User: The target is the DNA-binding transcriptional regulator CpxR from Syntrophoarchaeum: MAVDDDPRIREVLEMLFKMEGIDIAVASGGEEAIKIIEKEGENIDLLLLDIMMPRMNGWGVVKALKEKGLTDKLLITMLTAKGDPGDEAAGLDEYVFDYITKPFDPDELVVRVKDFLEIMDAAK

The starting design is an 85-residue minibinder: SSAVYDALRPLVLATFRGEGVDARDVYDALSDAYDDTLAEVARLRARGPSSPRERRELRRAVRDHRFIKALFKLFLFARRRRAAQ

Computed backbone of the complex, before any changes:
């Protein structure tokens, strides 16, 4: 799943992962993302989560997912820009698997996502 | 991806597929690769890259370290999750 308020980023990620045969859900904001994760449950293995979003930022999403007990089976990867606030979320860093700095190389992102999904599947 | 990453990725998979690979050996290889790629980044930064070639070399080293770091974190996360089952 990818969560970003920029519709061009969402469209690019949808096209990119569909071309690679990766099933992707997208959300425009944190509230939509949480609703999808609650509905889909264990069908979502990886969350690509933008930090800077209006109304509910990426750390707000992590907090909500933790409070709902939904973080145990999610690989939460934060998408950061240079200068993003890094510490709004005291005690939430432990629920975050990794950080990816924007701008990211789309080809590198696909390779990392494919490897994450394959290894997680092998470990189930 | 780096040659080191390409060599380690199948060992990580083999660990979880039960294909006769000792997880401690894979851990040690990942830890060594983490340390080696980090040291290479530090060496290239300390040199103070001044040419376009040197800057490309540093960017590639940083990328290679990021891939190894992610693979190592994934290995540890997946092992912890399996042990909790």
């Amino acid at each position: 799943m990818a969560v970003d308020d920029d519709p061009r980023i969402r469209e690019v990620l949808e096209m990119l992962f569909k071309m690679e045969g990766i099933d992707i859900a997208v959300a425009s904001g944190g509230e939509e993302a949480i609703k999808i994760i609650e509905k889909e449950g264990e069908n979502i293995d990886l969350l690509l989560l933008d930090i800077m979003m209006p109304r509910m930022n990426g750390w707000g999403v992590v907090k909500a997912l933790k409070e709902k007990g939904l973080t145990d089976k999610l690989l939460i990867t934060m998408l950061t820009a240079k200068g993003d606030p890094g510490d709004e979320a005291a005690g939430l860093d432990e629920y975050v698997f990794d950080y990816i700095t924007k701008p990211f190389d789309p080809d590198e992102l696909v390779v990392r996502v494919k490897d994450f999904l394959e290894i997680m599947d092998a470990a189930k | 991806s780096s040659a080191v990453y390409d060599a380690l990725r199948p060992l990580v998979l083999a660990t979880f597929r039960g294909e006769g690979v000792d997880a401690r050996d894979v851990y040690d290889a990942l830890s060594d690769a983490y340390d080696d790629t980090l040291a290479e980044v530090a060496r290239l930064r300390a040199r103070g890259p001044s040419s376009p070639r040197e800057r490309r070399e540093l960017r590639r080293a940083v990328r290679d370290h990021r891939f190894i770091k992610a693979l190592f974190k994934l290995f540890l996360f997946a092992r912890r999750r399996r042990a909790a089952q």

Where do they meet?

Reply: Binder helix 1 lies along a target helix bearing acidic D115 and E118 and nonpolar I119, A122 and A123. Binder helix 3 covers target L75, F97, F116 and M120 and reaches target E108 and R112. All structures and binding outcomes here are computed predictions, not laboratory measurements.

User: The first mutant swaps binder Y5, which hydrogen-bonds to target D115, and R82, which bonds to the backbone of target A122 and A123. Do Y5->N and R82->T make the binder stickier?

Reply: No, it is predicted to be less sticky. No reliable bound arrangement emerges; either shorter side chain might fail to reach its partner.

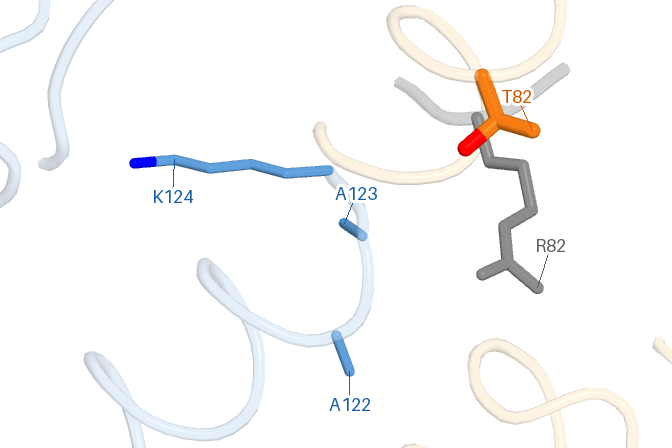
R82->T near target A122, A123 and K124, with the old side chain gray, the new one orange and target residues blue. Each close-up shows one of several predicted models, with close polar atoms joined by dashes; the discussion ignores those that don't recur across predictions.

User: Binder R9 forms salt bridges with target D115 and E118, and A70 rests on target F116. R9->K with A70->S: keep or toss?

Reply: Keep; predicted binding improves, making this the best design so far. K9 retains both bridges, S70 grazes target F97, D98 and R112, and binder L74 gains contact with target L75. Serine may suit that partly polar spot, though either swap could be responsible.

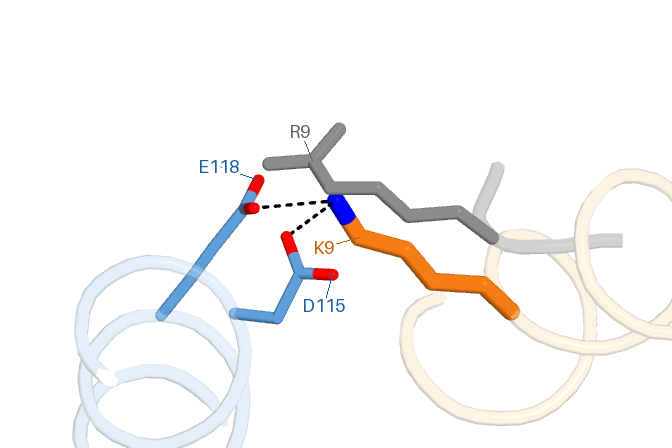
R9->K beside target D115 and E118.

User: K9 holds those bridges, while binder L74 nestles among target L75, F97, F116, I119 and M120. Predict how K9->T with L74->F shifts affinity.

Reply: Downward; affinity likely drops sharply. There is no dependable model of the complex, but lost charge and added bulk are both plausible causes.

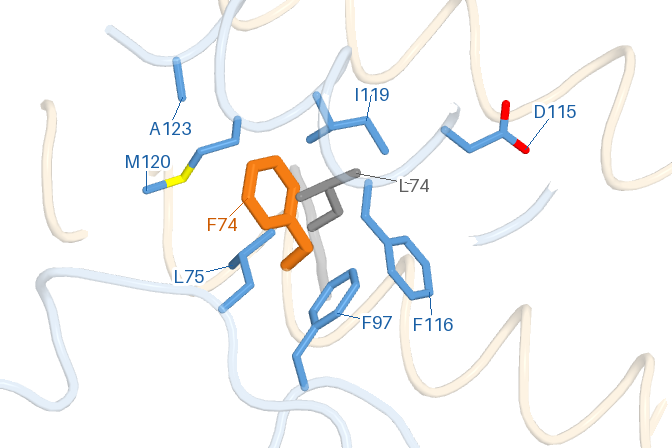
L74->F among target L75, F97, F116, I119 and M120.

User: Binder L71 skims target I119, and R82 bonds to the backbone of target A123. Can L71->T with R82->L out-bind the best design so far?

Reply: No, it is predicted to fall far short, with no convincing placement on the target. Threonine may weaken helix 3, and leucine's side chain cannot hydrogen-bond.

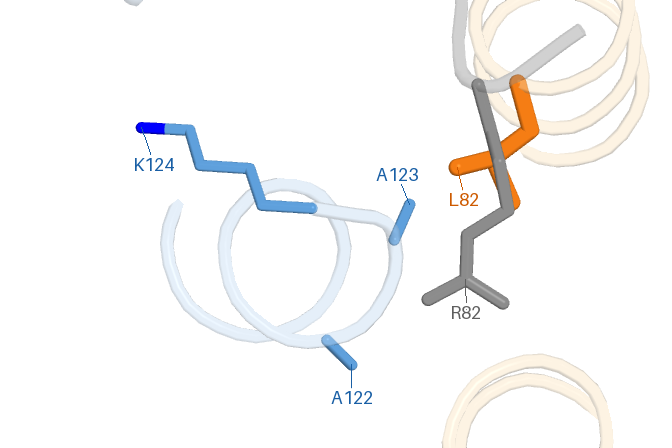
R82->L near target A122, A123 and K124.

User: Binder S70 lightly meets target F97, D98 and R112. R81 contacts target D45, M120 and the backbone of target K73. Which way does affinity move with S70->Y and R81->K?

Reply: Nowhere much in the prediction, so neither is kept. Y70 lies against target D98 and R112, bonding to the latter's backbone, while K81 retains only target M120. Binder L74 and F77 lose some packing, so gains and losses may cancel.

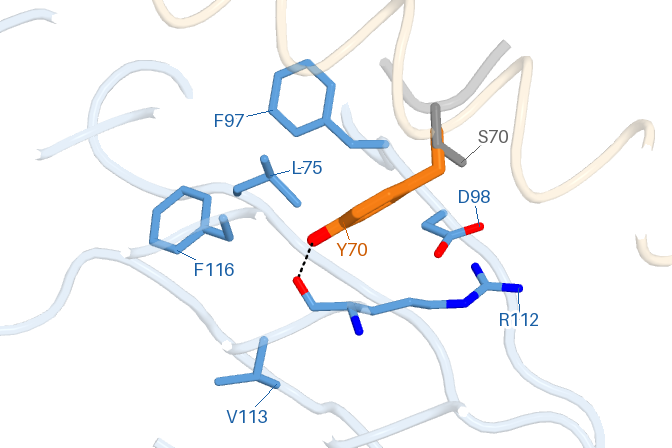
S70->Y beside target F97, D98, R112 and F116.

User: Binder F67 leans on target R112, and L74 occupies the nonpolar patch. Would F67->Y with L74->Y bind less well than the best design so far?

Reply: Yes, far less well, as modelled. Y67 adds a hydrogen bond to target E108, but Y74 loses target F97 and M120. A large ring with a polar tip may fit that patch poorly.

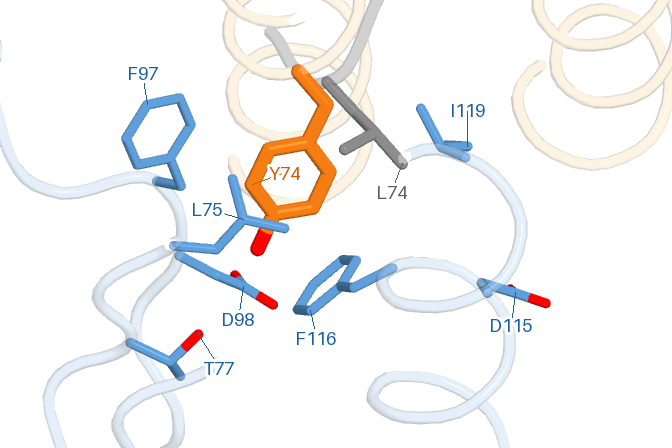
L74->Y among target L75, F97, F116 and I119.

User: Binder A78 just reaches target A123, and R81 forms a salt bridge with target D45. Do A78->Y and R81->H make the binder stickier?

Reply: No, less sticky by prediction. Y78 meets target M120 and A123, while H81 only brushes target D72. Despite new polar contacts elsewhere, binder V12 loses target I119 and binder L74 loses target M120, perhaps because the helices sit differently.

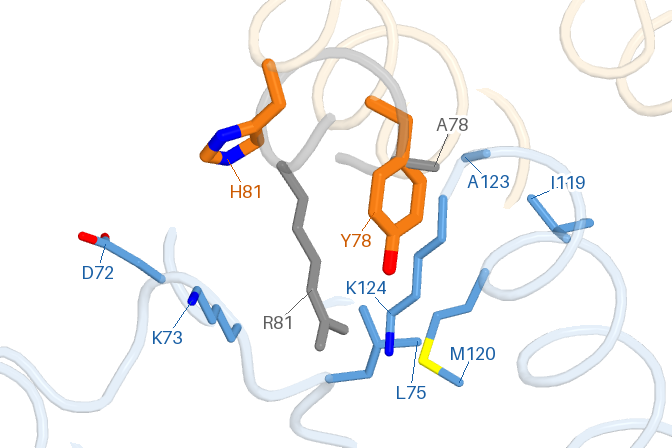
A78->Y and R81->H near target D72, M120 and A123.

User: Binder F16 covers target I119, A122 and A123, and R81 pairs with target D45. F16->L with R81->Q: keep or toss?

Reply: Toss; computed binding worsens. L16 reaches only target A122, Q81 bonds to the backbone of target D72, and binder R82 loses its backbone bond to target A123. Thinner coverage of this helix end may matter.

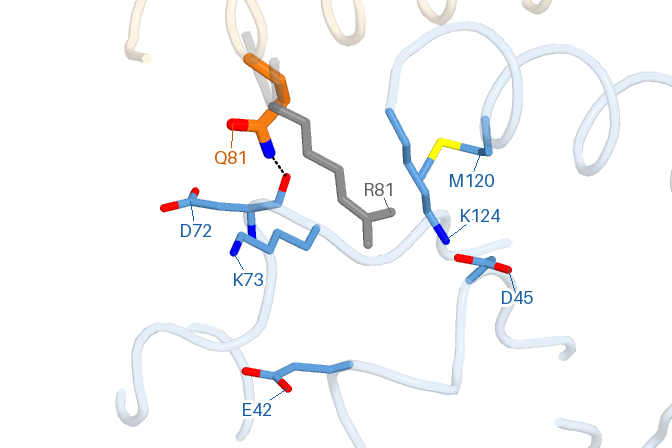
R81->Q near target D45, D72, K73 and M120.

User: Binder K9 bridges target D115 and E118, and L13 presses against target E118 and I119. Predict the affinity shift for K9->T with L13->V.

Reply: Downward; affinity likely falls steeply. T9 still touches target D115 but forms neither bridge, and V13 misses target I119. Helix 1 probably suffers from losing charge pairing and nonpolar contact together.

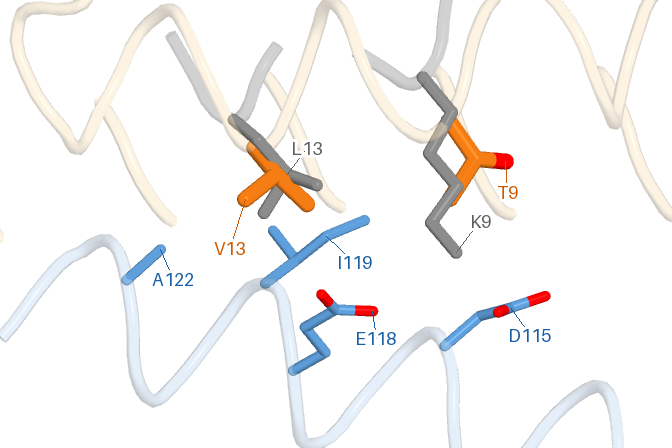
K9->T and L13->V facing target D115, E118 and I119.

User: Can R81->Q alone, replacing the arginine that contacts target D45, K73 and M120, out-bind the best design so far?

Reply: No, the prediction is a tie, and R81 stays. Q81 trades those contacts for a backbone bond to target D72. The salt bridge looks dispensable, which points to F16->L as the liability in the earlier pair.

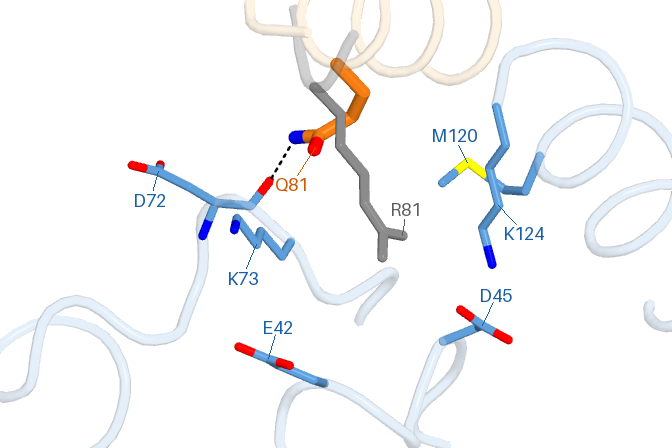
R81->Q beside target D45, D72, K73 and M120.

User: Binder F67 rests on target R112, and A78 hardly reaches target A123. Which way does affinity move with F67->Y and A78->L?

Reply: Upward in the prediction, and both swaps join the best design so far. Y67 hydrogen-bonds to target E108 while staying on R112, and L78 spreads over target I119, M120 and A123. Binder K69 and S70 gain polar contacts, though binder L74 and F77 shed some packing. The added hydroxyl, the larger nonpolar surface or both may explain the gain.

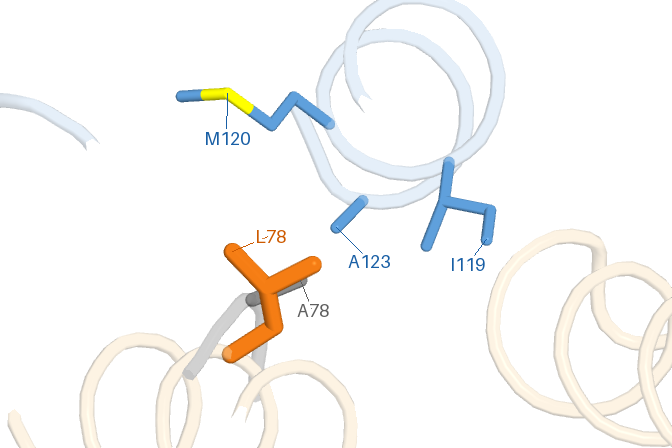
A78->L against target I119, M120 and A123.

User: Y67 now engages target E108 and R112, while binder L76 has no lasting target contact. Would Y67->Q with L76->P bind less well?

Reply: Yes, predicted binding is much weaker. Q67 only grazes target R112, and P76 makes no stable contact either. Binder L13 and F16 both lose target I119. Proline disrupts helices, which could explain such distant changes, but the missing ring may also count.

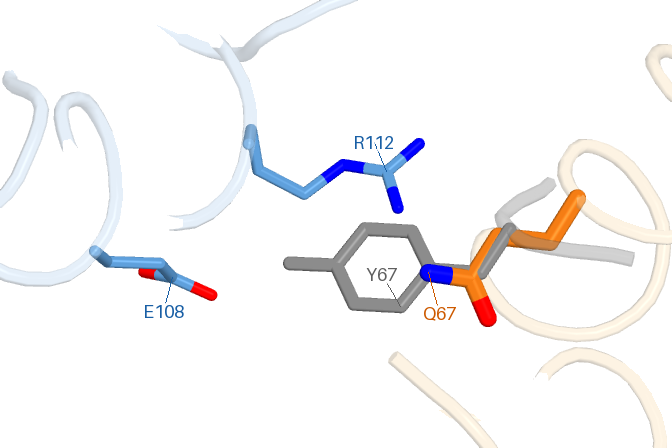
Y67->Q beside target E108 and R112.

User: Binder L74 touches target L75, F116 and I119, and Y67 bonds to target E108. Do Y67->G and L74->A make the binder stickier?

Reply: No, it is expected to be less sticky. G67 scarcely meets target R112, and A74 touches target F97 and F116 but loses L75 and I119. Together the swaps probably remove too much contact surface.

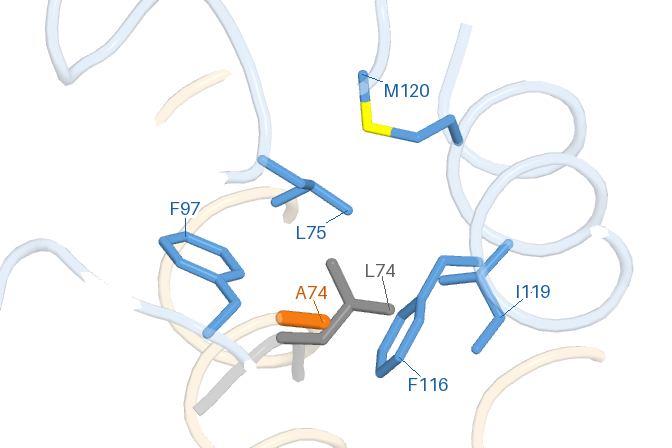
L74->A among target L75, F97, F116 and I119.

User: Binder F16 lies across target I119, A122 and A123. F16->Y: keep or toss?

Reply: Toss; modelled binding worsens greatly. Y16 keeps both target alanines but loses I119. The hydroxyl is the only chemical change, and it probably displaces the ring because this nonpolar surface offers it no good partner.

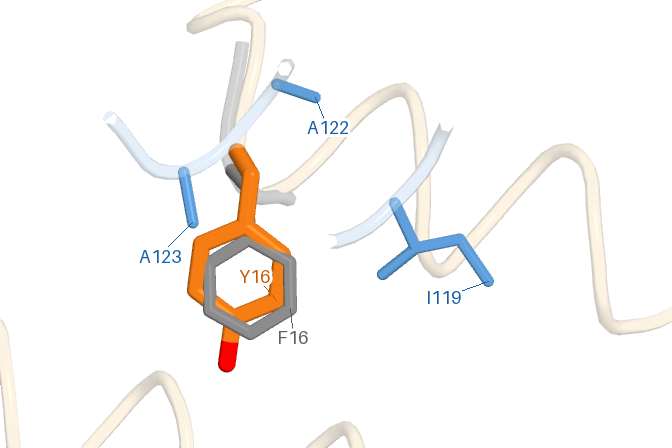
F16->Y against target I119, A122 and A123.

User: Binder L13 sits on target E118 and I119, while R81 now only skims target D72 and M120. Predict the shift with L13->K and R81->V.

Reply: Downward; affinity likely drops a long way. K13 bridges to target E118 and still touches I119, but binder K9 and R17 lose their bridges to that glutamate, and F16 loses target I119. V81 brushes target D72. The new lysine may compete with existing charge pairs.

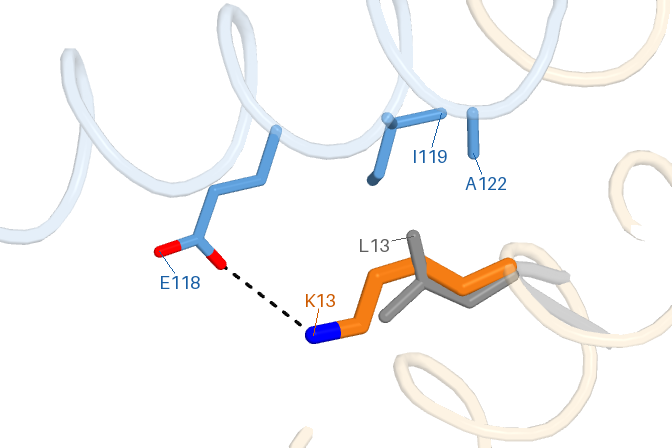
L13->K near target E118, I119 and A122.

User: Binder Y67 contacts target E108 and R112, and binder L74 contacts target L75, F116 and I119. Can Y67->K with L74->F out-bind the best design so far?

Reply: No, it falls far short in the prediction. K67 loses target E108 and makes only glancing contact with R112, which may repel it. F74 keeps leucine's partners and adds target M120, so its own contacts don't explain the drop, although binder S70 losing target F116 could reflect crowding.

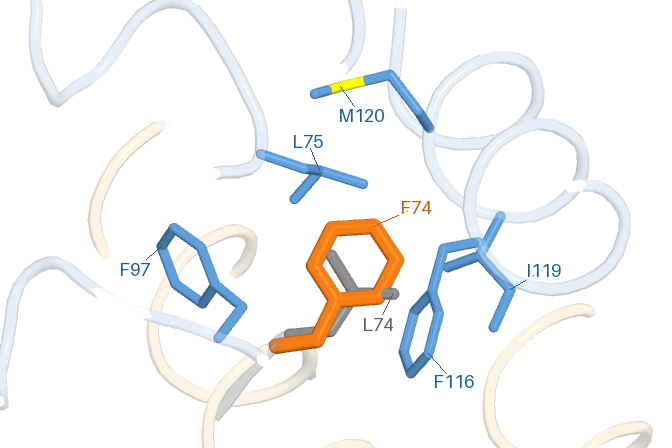
L74->F among target L75, F116, I119 and M120.

User: Binder K9 pairs with target D115 and E118, and L78 covers target I119, M120 and A123. Which way does affinity move with K9->G and L78->Q?

Reply: Sharply downward, as computed, with no trustworthy bound structure. Glycine removes the charge and glutamine puts a polar group at a nonpolar site, so both helices may lose their grip.

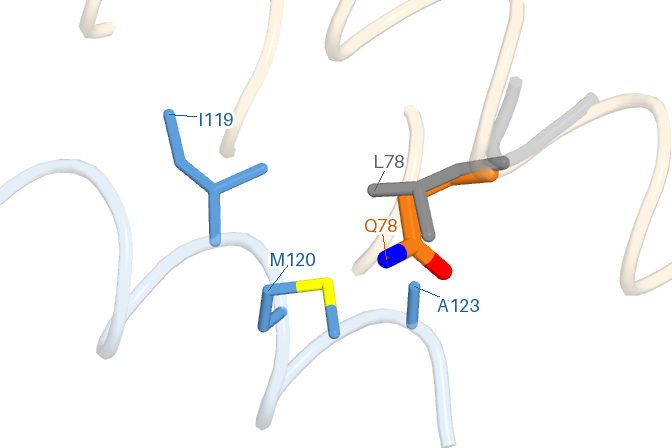
L78->Q near target I119, M120 and A123.

User: Binder R63 currently has no persistent partner. S70 hydrogen-bonds to target D98 and the backbone of target F97. Would R63->K with S70->G bind less well?

Reply: No, about as well by prediction, and neither swap is adopted. K63 forms a salt bridge with target E108, while G70 only grazes target F97 and F116. The bridge may offset the lost hydrogen bonds.

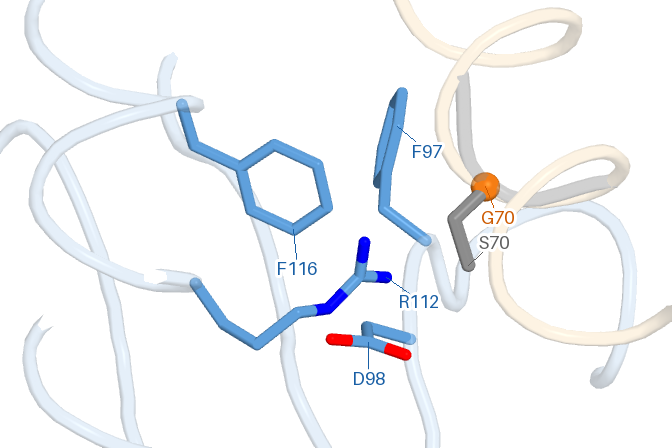
S70->G beside target F97, D98, R112 and F116.

User: Binder L74 rests against target L75, F116 and I119. Does L74->V make the binder stickier?

Reply: Yes, it is predicted to be stickier, and the swap is kept. V74 holds target L75 and F116 and exchanges I119 for F97. With binder L78 already covering target I119, a compact branched side chain may fit more comfortably.

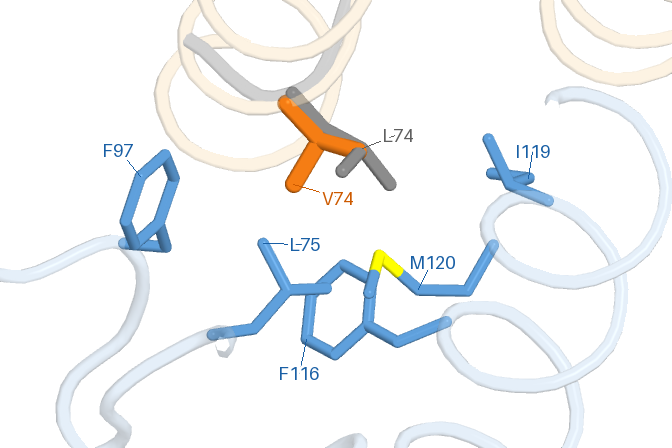
L74->V among target L75, F97, F116 and I119.

User: Which design comes out best overall?

Reply: The one carrying R9->K, F67->Y, A70->S, L74->V and A78->L: SSAVYDALKPLVLATFRGEGVDARDVYDALSDAYDDTLAEVARLRARGPSSPRERRELRRAVRDHRYIKSLFKVFLFLRRRRAAQ

It is predicted to bind far better than the starting design, with a confidently modelled interface.

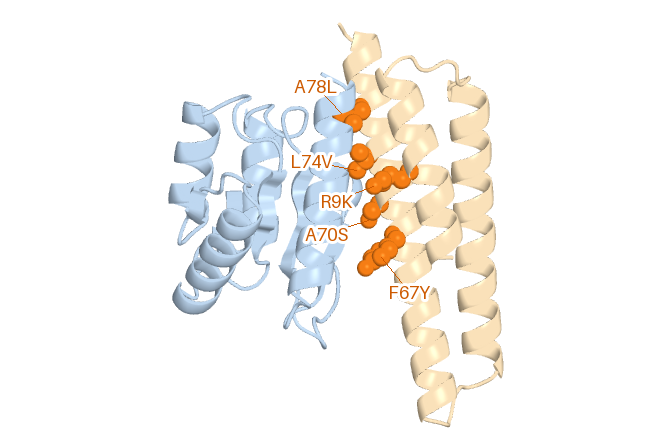
The final complex, with the target pale blue, the binder pale orange and side chains that differ from the start as orange spheres.

User: What does this target want from a binder?

Reply: The predictions favor a closely fitted nonpolar center bordered by polar contacts. On binder helix 1, that means positive K9 and R17 facing the acidic pair of target D115 and E118, with Y5 bonding to target D115. Nonpolar binder V12, L13 and F16 cover target I119. Position 16 prefers phenylalanine to tyrosine and apparently to leucine.

On helix 3, they favor compact V74 against target L75, F97 and F116, with binder F77 alongside and L78 over target I119, M120 and A123. At the border, binder Y67 hydrogen-bonds to target E108, small polar S70 to target F97, D98 and R112, and binder K73 pairs with target D93. Position 81 tolerates glutamine.

The predictions argue most directly against a hydroxyl on the ring at binder position 16. With less certainty, since these swaps come in pairs, they also discourage removing the charge at 9 or the ring at 67, and placing lysine at 13, an aromatic at 74, proline at 76 or glutamine at 78.